Scientist: How does a binder grip a surface where aromatic side chains, which favour burial, lie among charges that need water or polar partners? That is the problem at this site on S-ribosylhomocysteine lyase from Streptococcus mutans serotype c.

The target sequence is: MTKEVTVESFELDHIAVKAPYVRLISEEFGPKGDLITNFDIRLVQPNEDSIPTAGLHTIEHLLAKLIRQRIDGMIDCSPFGCRTGFHLIMWGKHTTTQIATVIKASLEEIANTISWKDVPGTTIESCGNYKDHSLFSAKEWAKLILKQGISDDPFERHLV

The starting minibinder, 92 residues long, is: GEERRERIGKALEKVGDVFPEEISLAQHIYLFLYAELYSYDDERERLSRDVKEDIEHYLEQSSPELRERFLDFIRENFPDEDEDEDFDFGRR

Folding the sequences together gives this model.
């Protein structure tokens, strides 16, 4: 008999949420008490649109730098396969308001300030697919997401 | 005018033949040419400039052969655009 498993992300009602938002997925304690928090950074309304791969890839590289500059404890920020957002994994306790504020500020920098020289890891040596990048797409999606507003709650629009 | 739109249309038809294996570059070129064709006023200028920067970034890491092939593509399809900075990609 195979092991029964559940995956938190599959339990979310993707029709009910109202992106863009930050949602707390889980708080997990290691055997020595260290806390890991996992966040759903949903930038695009599920099943309605998705960020094209080149723009998503450039946003990923930028967020790796920009989040670390604004808050301690980032472990990783990885895109969802459906291209509607990112998992953000953090050491320690963080609120969705704190994270949403950091994401908003990071997207503001992408939209208004970032140039190609600021995008880390875009060479053949430093990236697995250096050809699949677009700062134009990253900026256009950042502007759209900011115009919609980033909520610290997945179901009620509490814009930060 | 009408001649510019016609040249852009002809260039669009050639992108896949000129860049058959460079799918990411071809996609950027399609986007650039569509922005030049359908965008209006200041938005066209901004969008074209931003996509042009994506193309320039791509080409900076490309072989000299690919950079020359791209420049030849531009010169062939936009030969009278010396004063039009939208199509001046420069050599880098």
């Amino acid at each position: 008999m195979t092991k029964e498993v559940t995956v938190e992300s599959f339990e979310l009602d993707h029709i009910a949420v109202k992106a863009p938002y930050v949602r707390l997925i889980s708080e997990e304690f290691g055997p020595k008490g260290d806390l890991i928090t996992n966040f759903d950074i949903r930038l695009v309304q599920p099943n309605e649109d998705s960020i094209p791969t080149a723009g998503l890839h450039t946003i990923e590289h930028l967020l790796a730098k920009l989040i670390r500059q604004r808050i301690d404890g980032m472990i990783d920020c990885s895109p969802f396969g459906c291209r509607t957002g990112f998992h953000l994994i953090m050491w320690g306790k963080h609120t969705t308001t704190q994270i949403a504020t950091v994401i908003k500020a990071s997207l503001e920098e992408i939209a208004n300030t970032i140039s190609w020289k600021d995008v880390p890891g875009t060479t053949i040596e430093s990236c697995g697919n250096y050809k699949d990048h677009s700062l134009f797409s990253a900026k256009e999606w950042a502007k759209l997401i900011l115009k919609q507003g980033i909520s610290d709650d997945p179901f009620e629009r509490h814009l930060v | 005018g009408e001649e510019r739109r016609e040249r852009i249309g002809k260039a669009l038809e050639k992108v896949g033949d000129v860049f058959p294996e460079e799918i990411s570059l071809a996609q950027h070129i399609y986007l650039f040419l569509y922005a030049e064709l359908y965008s209006y006023d200041d938005e066209r200028e901004r969008l074209s400039r931003d996509v042009k920067e994506d193309i320039e970034h791509y080409l900076e890491q490309s072989s000299p052969e690919l950079r020359e092939r791209f420049l030849d593509f531009i010169r062939e399809n936009f030969p009278d655009e010396d004063e039009d900075e939208d199509f001046d990609f420069g050599r880098r």

Colleague: Every structure and binding outcome we discuss is computed rather than measured. The starting design has no reliably predicted position on the target. It serves as the baseline, the best design so far, against which each mutant is compared.

Scientist: How does R46W+D54M affect the favourability of binding?

Colleague: It is predicted to go down. Both substitutions replace charges on binder helix 3 with hydrophobic groups. The binder's placement remains uncertain, so contacts cannot explain the decline.

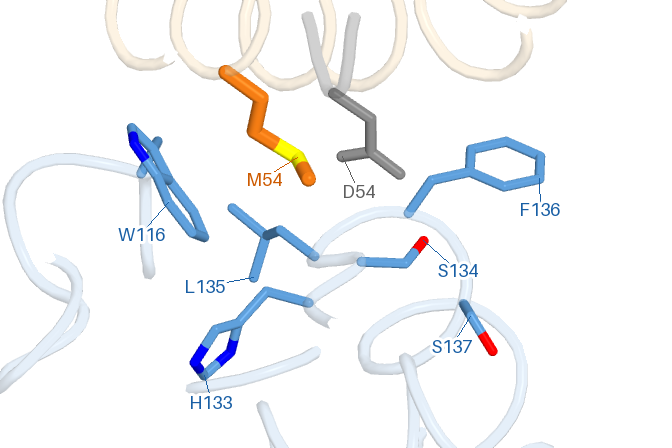
Binder D54M, old side chain gray and new orange, is shown with target residues including W116, S134 and F136 in blue. The close-ups each come from a single predicted structure, whose polar contacts are dashed; the text goes by what most predictions agree on, which may be fewer bonds.

Scientist: Could S24Y+D54Q weaken the interaction?

Colleague: Yes, it is predicted to. Binder helix 2 gains an aromatic ring and helix 3 loses a charge, but again there is no dependable interface to interpret.

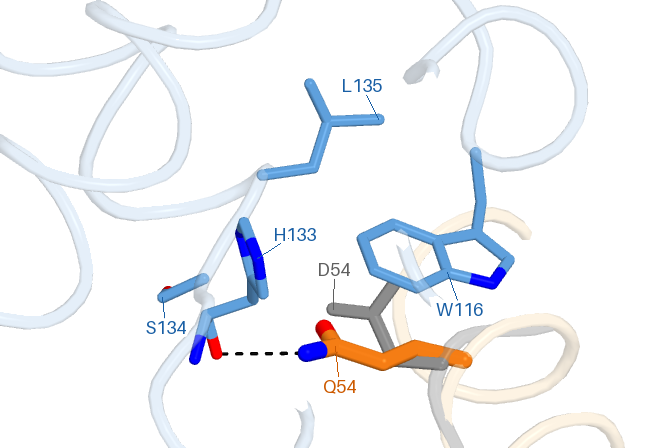
D54Q is shown near target W116, H133, S134 and L135, with the old binder overlaid on the new pose.

Scientist: After L31E+R46Q+Q61H, how well does it bind?

Colleague: Less well, by prediction. These substitutions in helices 2 and 3 also leave the docking unresolved, and the starting design remains the baseline.

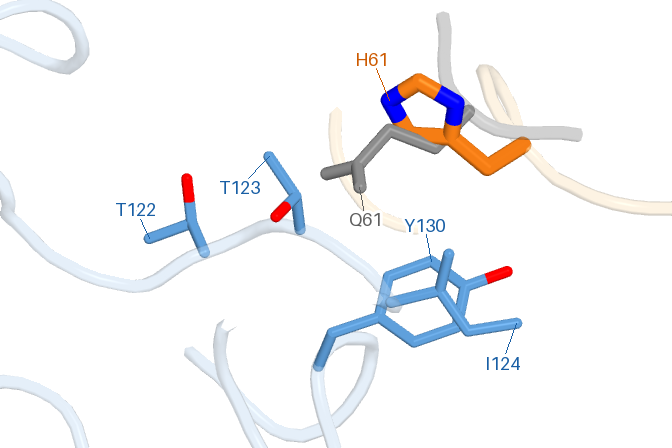
Q61H is shown with target T122, T123, I124 and Y130.

Scientist: What does S24N+D50Y+V51A do to the favourability of binding?

Colleague: It rises greatly in the prediction, and a defined interface appears. On binder helix 2, N24 rests against target K131 and hydrogen-bonds to target D132. On helix 3, Y50 lies against target F136 and K139, while A51 also meets F136. A broad ring beside a small methyl group may cradle that phenylalanine, though no substitution can be credited alone. This mutant becomes the baseline.

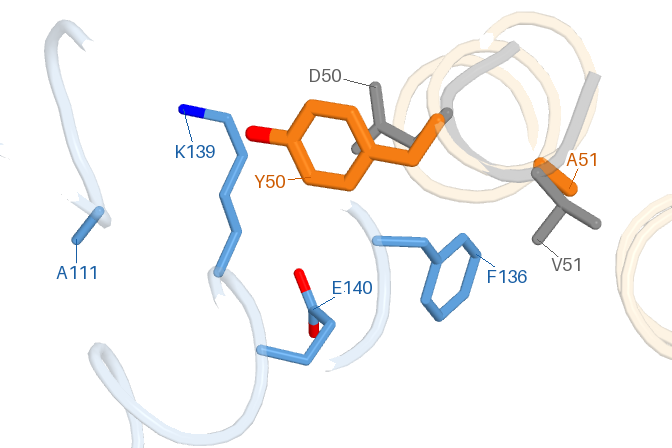
D50Y+V51A is shown with target A111, F136, K139 and E140.

Scientist: Could G1S+E36L loosen the interaction?

Colleague: Unlikely; it is expected to stay similar. Neither position 1, in a loop, nor 36, in helix 2, consistently touches the target before or after. Elsewhere, binder H28 gains a hydrogen bond to target S134, and binder N24 shifts its hydrogen bond from target D132 to the K131 backbone. The baseline stays.

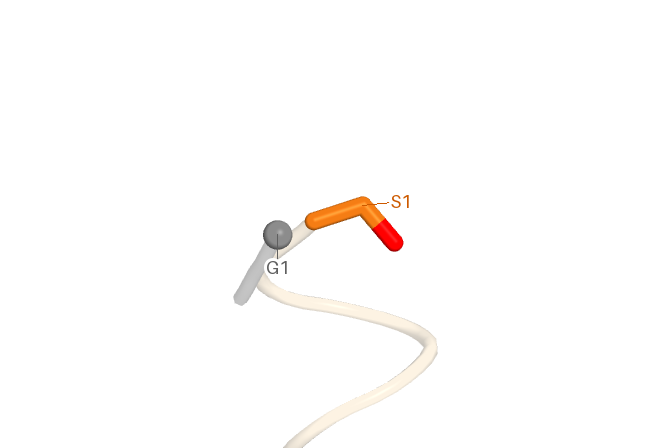
G1S is shown with the old binder overlaid on the new pose and no target residue nearby.

Scientist: How well does it bind with K14E+A35V?

Colleague: Much better, according to the prediction, and both substitutions carry forward. On helix 2, valine reaches target F136, which alanine did not steadily contact, while binder N24 loses its hydrogen bond to target D132. Extra cover for the ring is a plausible benefit. However, the charge reversal on helix 1 could also contribute, although position 14 has no lasting target contact in either form.

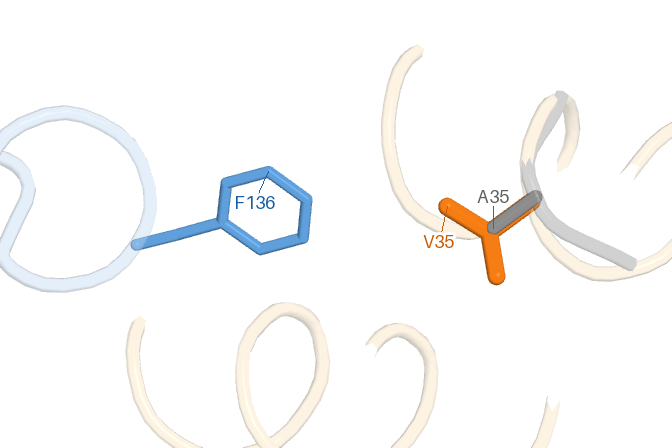
A35V is shown with target F136.

Scientist: How does Y50D+A51L affect the favourability of binding?

Colleague: It is predicted to be about unchanged. Both positions still touch target F136, but D50 gives up target K139 and sits near the like charge of target E140. Binder L31 and V35 also leave F136. New polar contacts may compensate: binder E22 forms a salt bridge with target K131, and binder N24 hydrogen-bonds to target D132 and the K131 backbone. Neither substitution is kept.

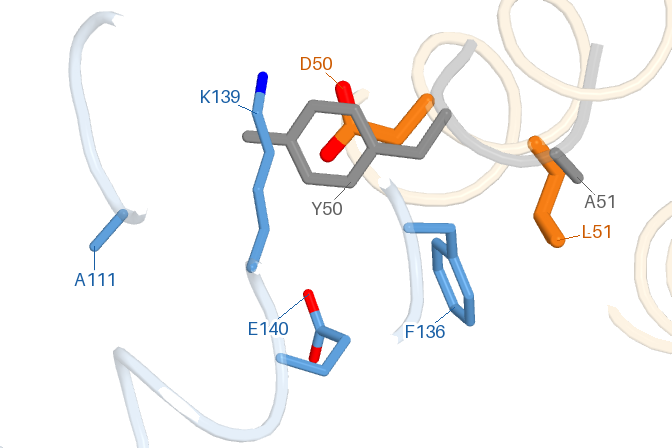
Y50D+A51L is shown with target A111, F136, K139 and E140.

Scientist: Could E53Y+D54H weaken the interaction?

Colleague: Yes, severely in the prediction, and the binder no longer docks reliably. In the baseline, binder E53 hydrogen-bonds through its backbone to target W116. Its helix 3 neighbour D54 hydrogen-bonds to target W116, S134 and the backbone of L135 and F136. A compact carboxylate suits such clustered donors, and histidine probably cannot replace it, though E53Y may share the blame.

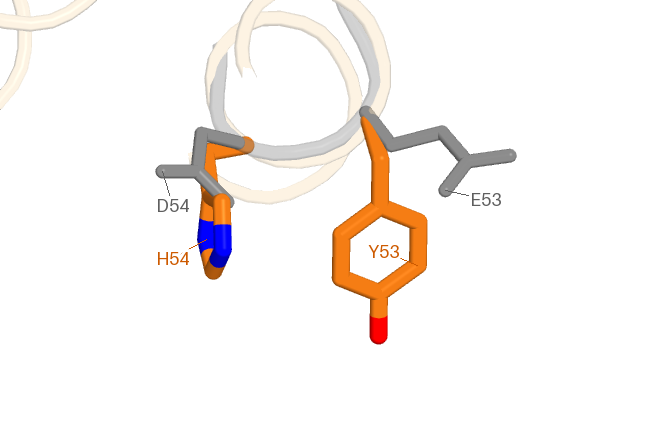
E53Y+D54H is shown with the old binder overlaid on the new pose and no target residue nearby.

Scientist: After Y50F+Q61H, how well does it bind?

Colleague: Predicted binding is weaker. F50 keeps tyrosine's contacts with target F136 and K139. On helix 3, Q61 hydrogen-bonds to the target T122 backbone and leans on target Y130, whereas histidine only grazes that loop. Either this loss or the missing tyrosine hydroxyl could matter.

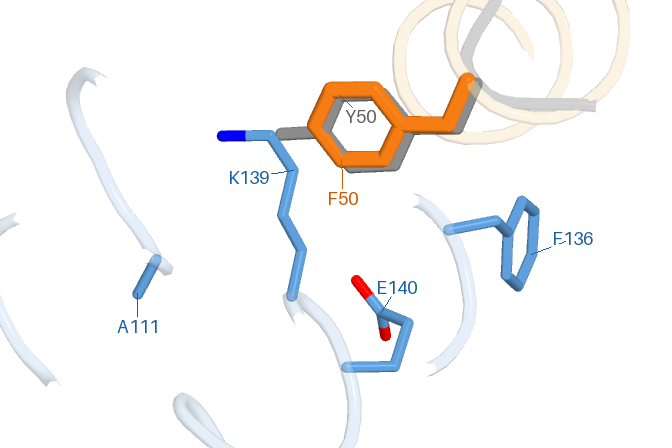
Y50F is shown with target A111, F136, K139 and E140.

Scientist: What happens to the favourability of binding with H28S+D54H?

Colleague: It falls steeply in the prediction, leaving no trustworthy pose. The mutant replaces both H28 on helix 2, which sits against target S134, and the hydrogen-bonding D54. Both mutants containing D54H lose their docking, which implicates it without isolating it.

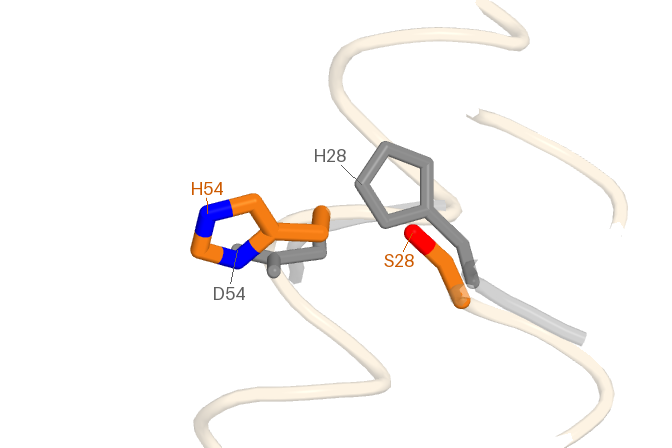
H28S+D54H is shown with the old binder overlaid on the new pose and no target residue nearby.

Scientist: Could K10R+I23P weaken the interaction?

Colleague: Unlikely; it is expected to strengthen it slightly, and this mutant becomes the baseline. Position 10 in helix 1 and position 23 in helix 2 make no persistent target contact before or after, so contacts do not explain the gain.

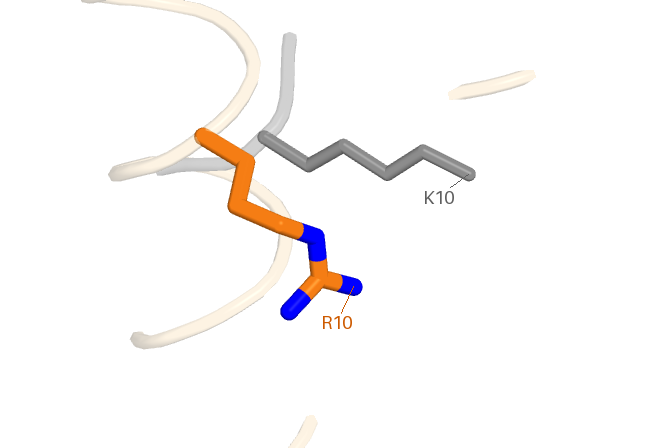
K10R is shown with no target residue close enough to draw.

Scientist: How well does it bind after N24E+Q61H+R67K?

Colleague: About as well, by prediction, so the baseline stays. E24 lies against target K131 as asparagine does, and position 67 on helix 4 stays out of steady contact. H61 again loses the target T122 hydrogen bond, and binder R46 loses its salt bridge to target E140. Either those losses cost little, or something offsets them, perhaps glutamate's attraction to the lysine.

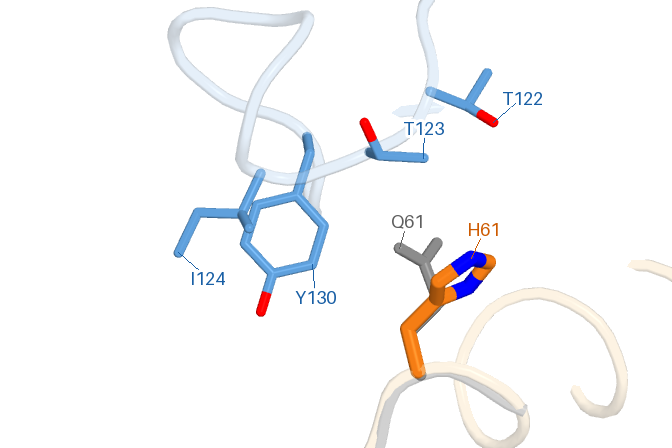
Q61H is shown with target T122, T123, I124 and Y130.

Scientist: How does L47A+H57Q affect the favourability of binding?

Colleague: It is computed to drop. Both substitutions are on helix 3. Shortening L47 preserves contact with target F136 but loses target E140. Q57 still meets target W116 but lacks histidine's hydrogen bond to target T122. Binder R46's salt bridge also disappears, and new hydrogen bonds to the target backbone apparently fail to compensate.

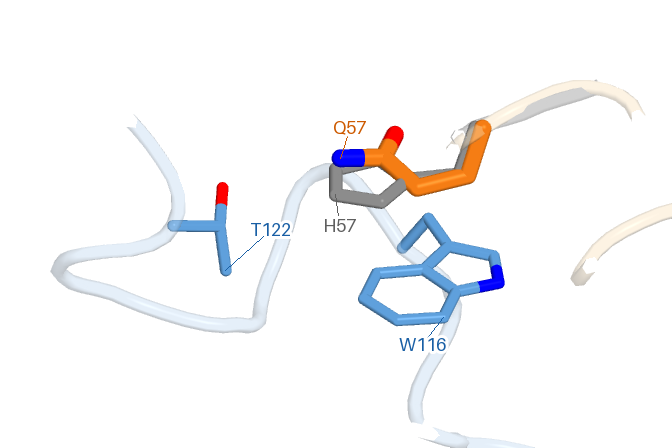
H57Q is shown with target W116 and T122.

Scientist: Could E53F+Y58Q weaken the interaction?

Colleague: Yes, the predicted loss is large. Local contacts hardly explain it: F53 keeps the backbone hydrogen bond to target W116 and adds packing there, while Q58, also on helix 3, still touches target K131. Binder R46 and L47 do lose their contacts with target E140. Removing a negative charge, or tyrosine's broad face against the lysine, might also matter.

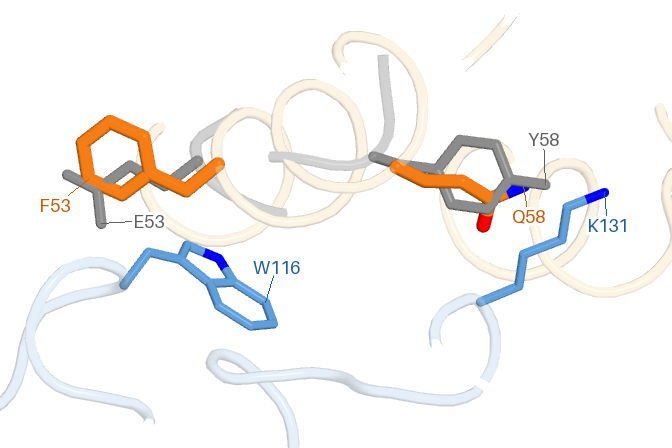
E53F+Y58Q is shown with target W116 and K131.

Scientist: After N24I+R67K+R69K, how well does it bind?

Colleague: Far less well, the prediction says. Neither helix 4 position steadily contacts the target before or after. I24 retains target K131 and adds D132, putting hydrocarbon against a carboxylate, which may displace water without replacing its hydrogen bonds. Binder V35 also loses target F136, and binder L47 loses target E140.

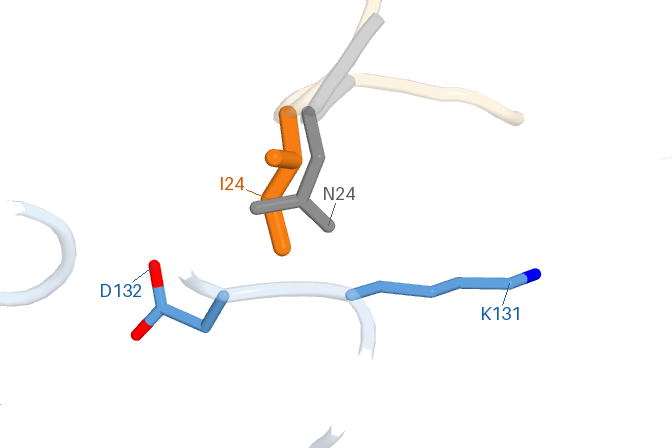
N24I is shown with target K131 and D132.

Scientist: How does E14K+N24V affect the favourability of binding?

Colleague: It is predicted to fall sharply. V24 trades asparagine's contact with target K131 for target D132, again setting a nonpolar group beside a charge. E14K, still without steady target contact, undoes part of an earlier improving mutant, so either substitution could be responsible.

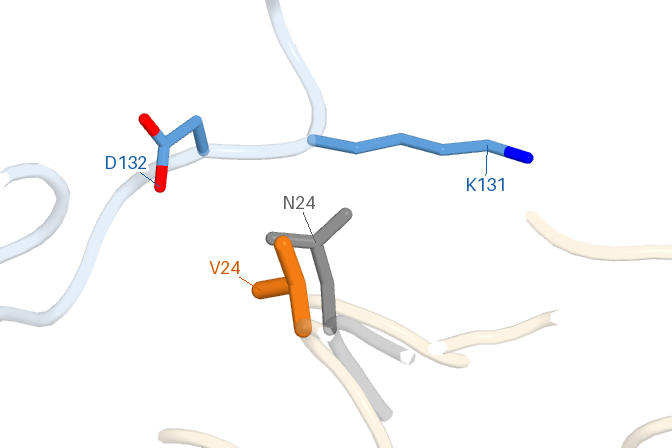
N24V is shown with target K131 and D132.

Scientist: Which design is best overall?

Colleague: The one carrying K10R+K14E+I23P+S24N+A35V+D50Y+V51A. It has a confidently modelled interface and is predicted to bind far better than the start.

Its sequence is: GEERRERIGRALEEVGDVFPEEPNLAQHIYLFLYVELYSYDDERERLSRYAKEDIEHYLEQSSPELRERFLDFIRENFPDEDEDEDFDFGRR

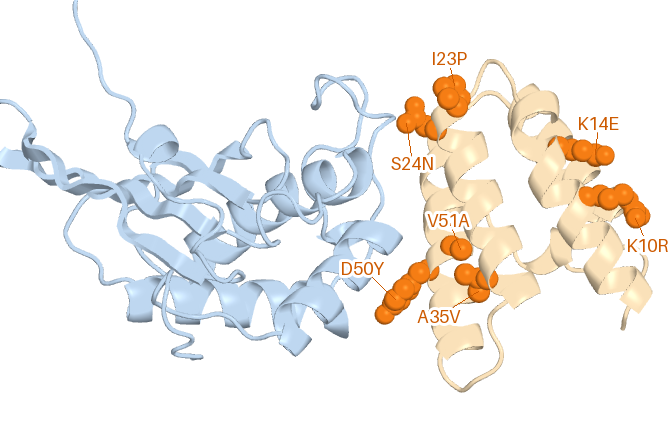
The final complex shows the target in pale blue and the binder in pale orange, with side chains that differ from the start as orange spheres.

Scientist: What does this target want from a binder?

Colleague: The predictions favour nonpolar cover around target F136 beside a polar anchor, mostly supplied by binder helix 3. Binder V35, L47, Y50 and A51 provide the cover, with some latitude at 50 and 51. The apparent anchor is binder D54, a short carboxylate bonding to target W116, S134 and the adjoining backbone.

Around that core, they favour binder H28 against target S134, binder E53 and H57 at target W116, and an aromatic Y58 and a polar residue at 24 against target K131. Binder Q61 offers an amide to target T122, though it seems replaceable in some contexts. Binder E43 and R46 pair with target K143 and E140, respectively.

The predictions argue against replacing D54, putting branched hydrophobic residues at 24, or making E53F+Y58Q or L47A+H57Q. They also favour keeping E14, despite its lack of steady contact. Because every mutant combines substitutions, each single-position preference remains an inference.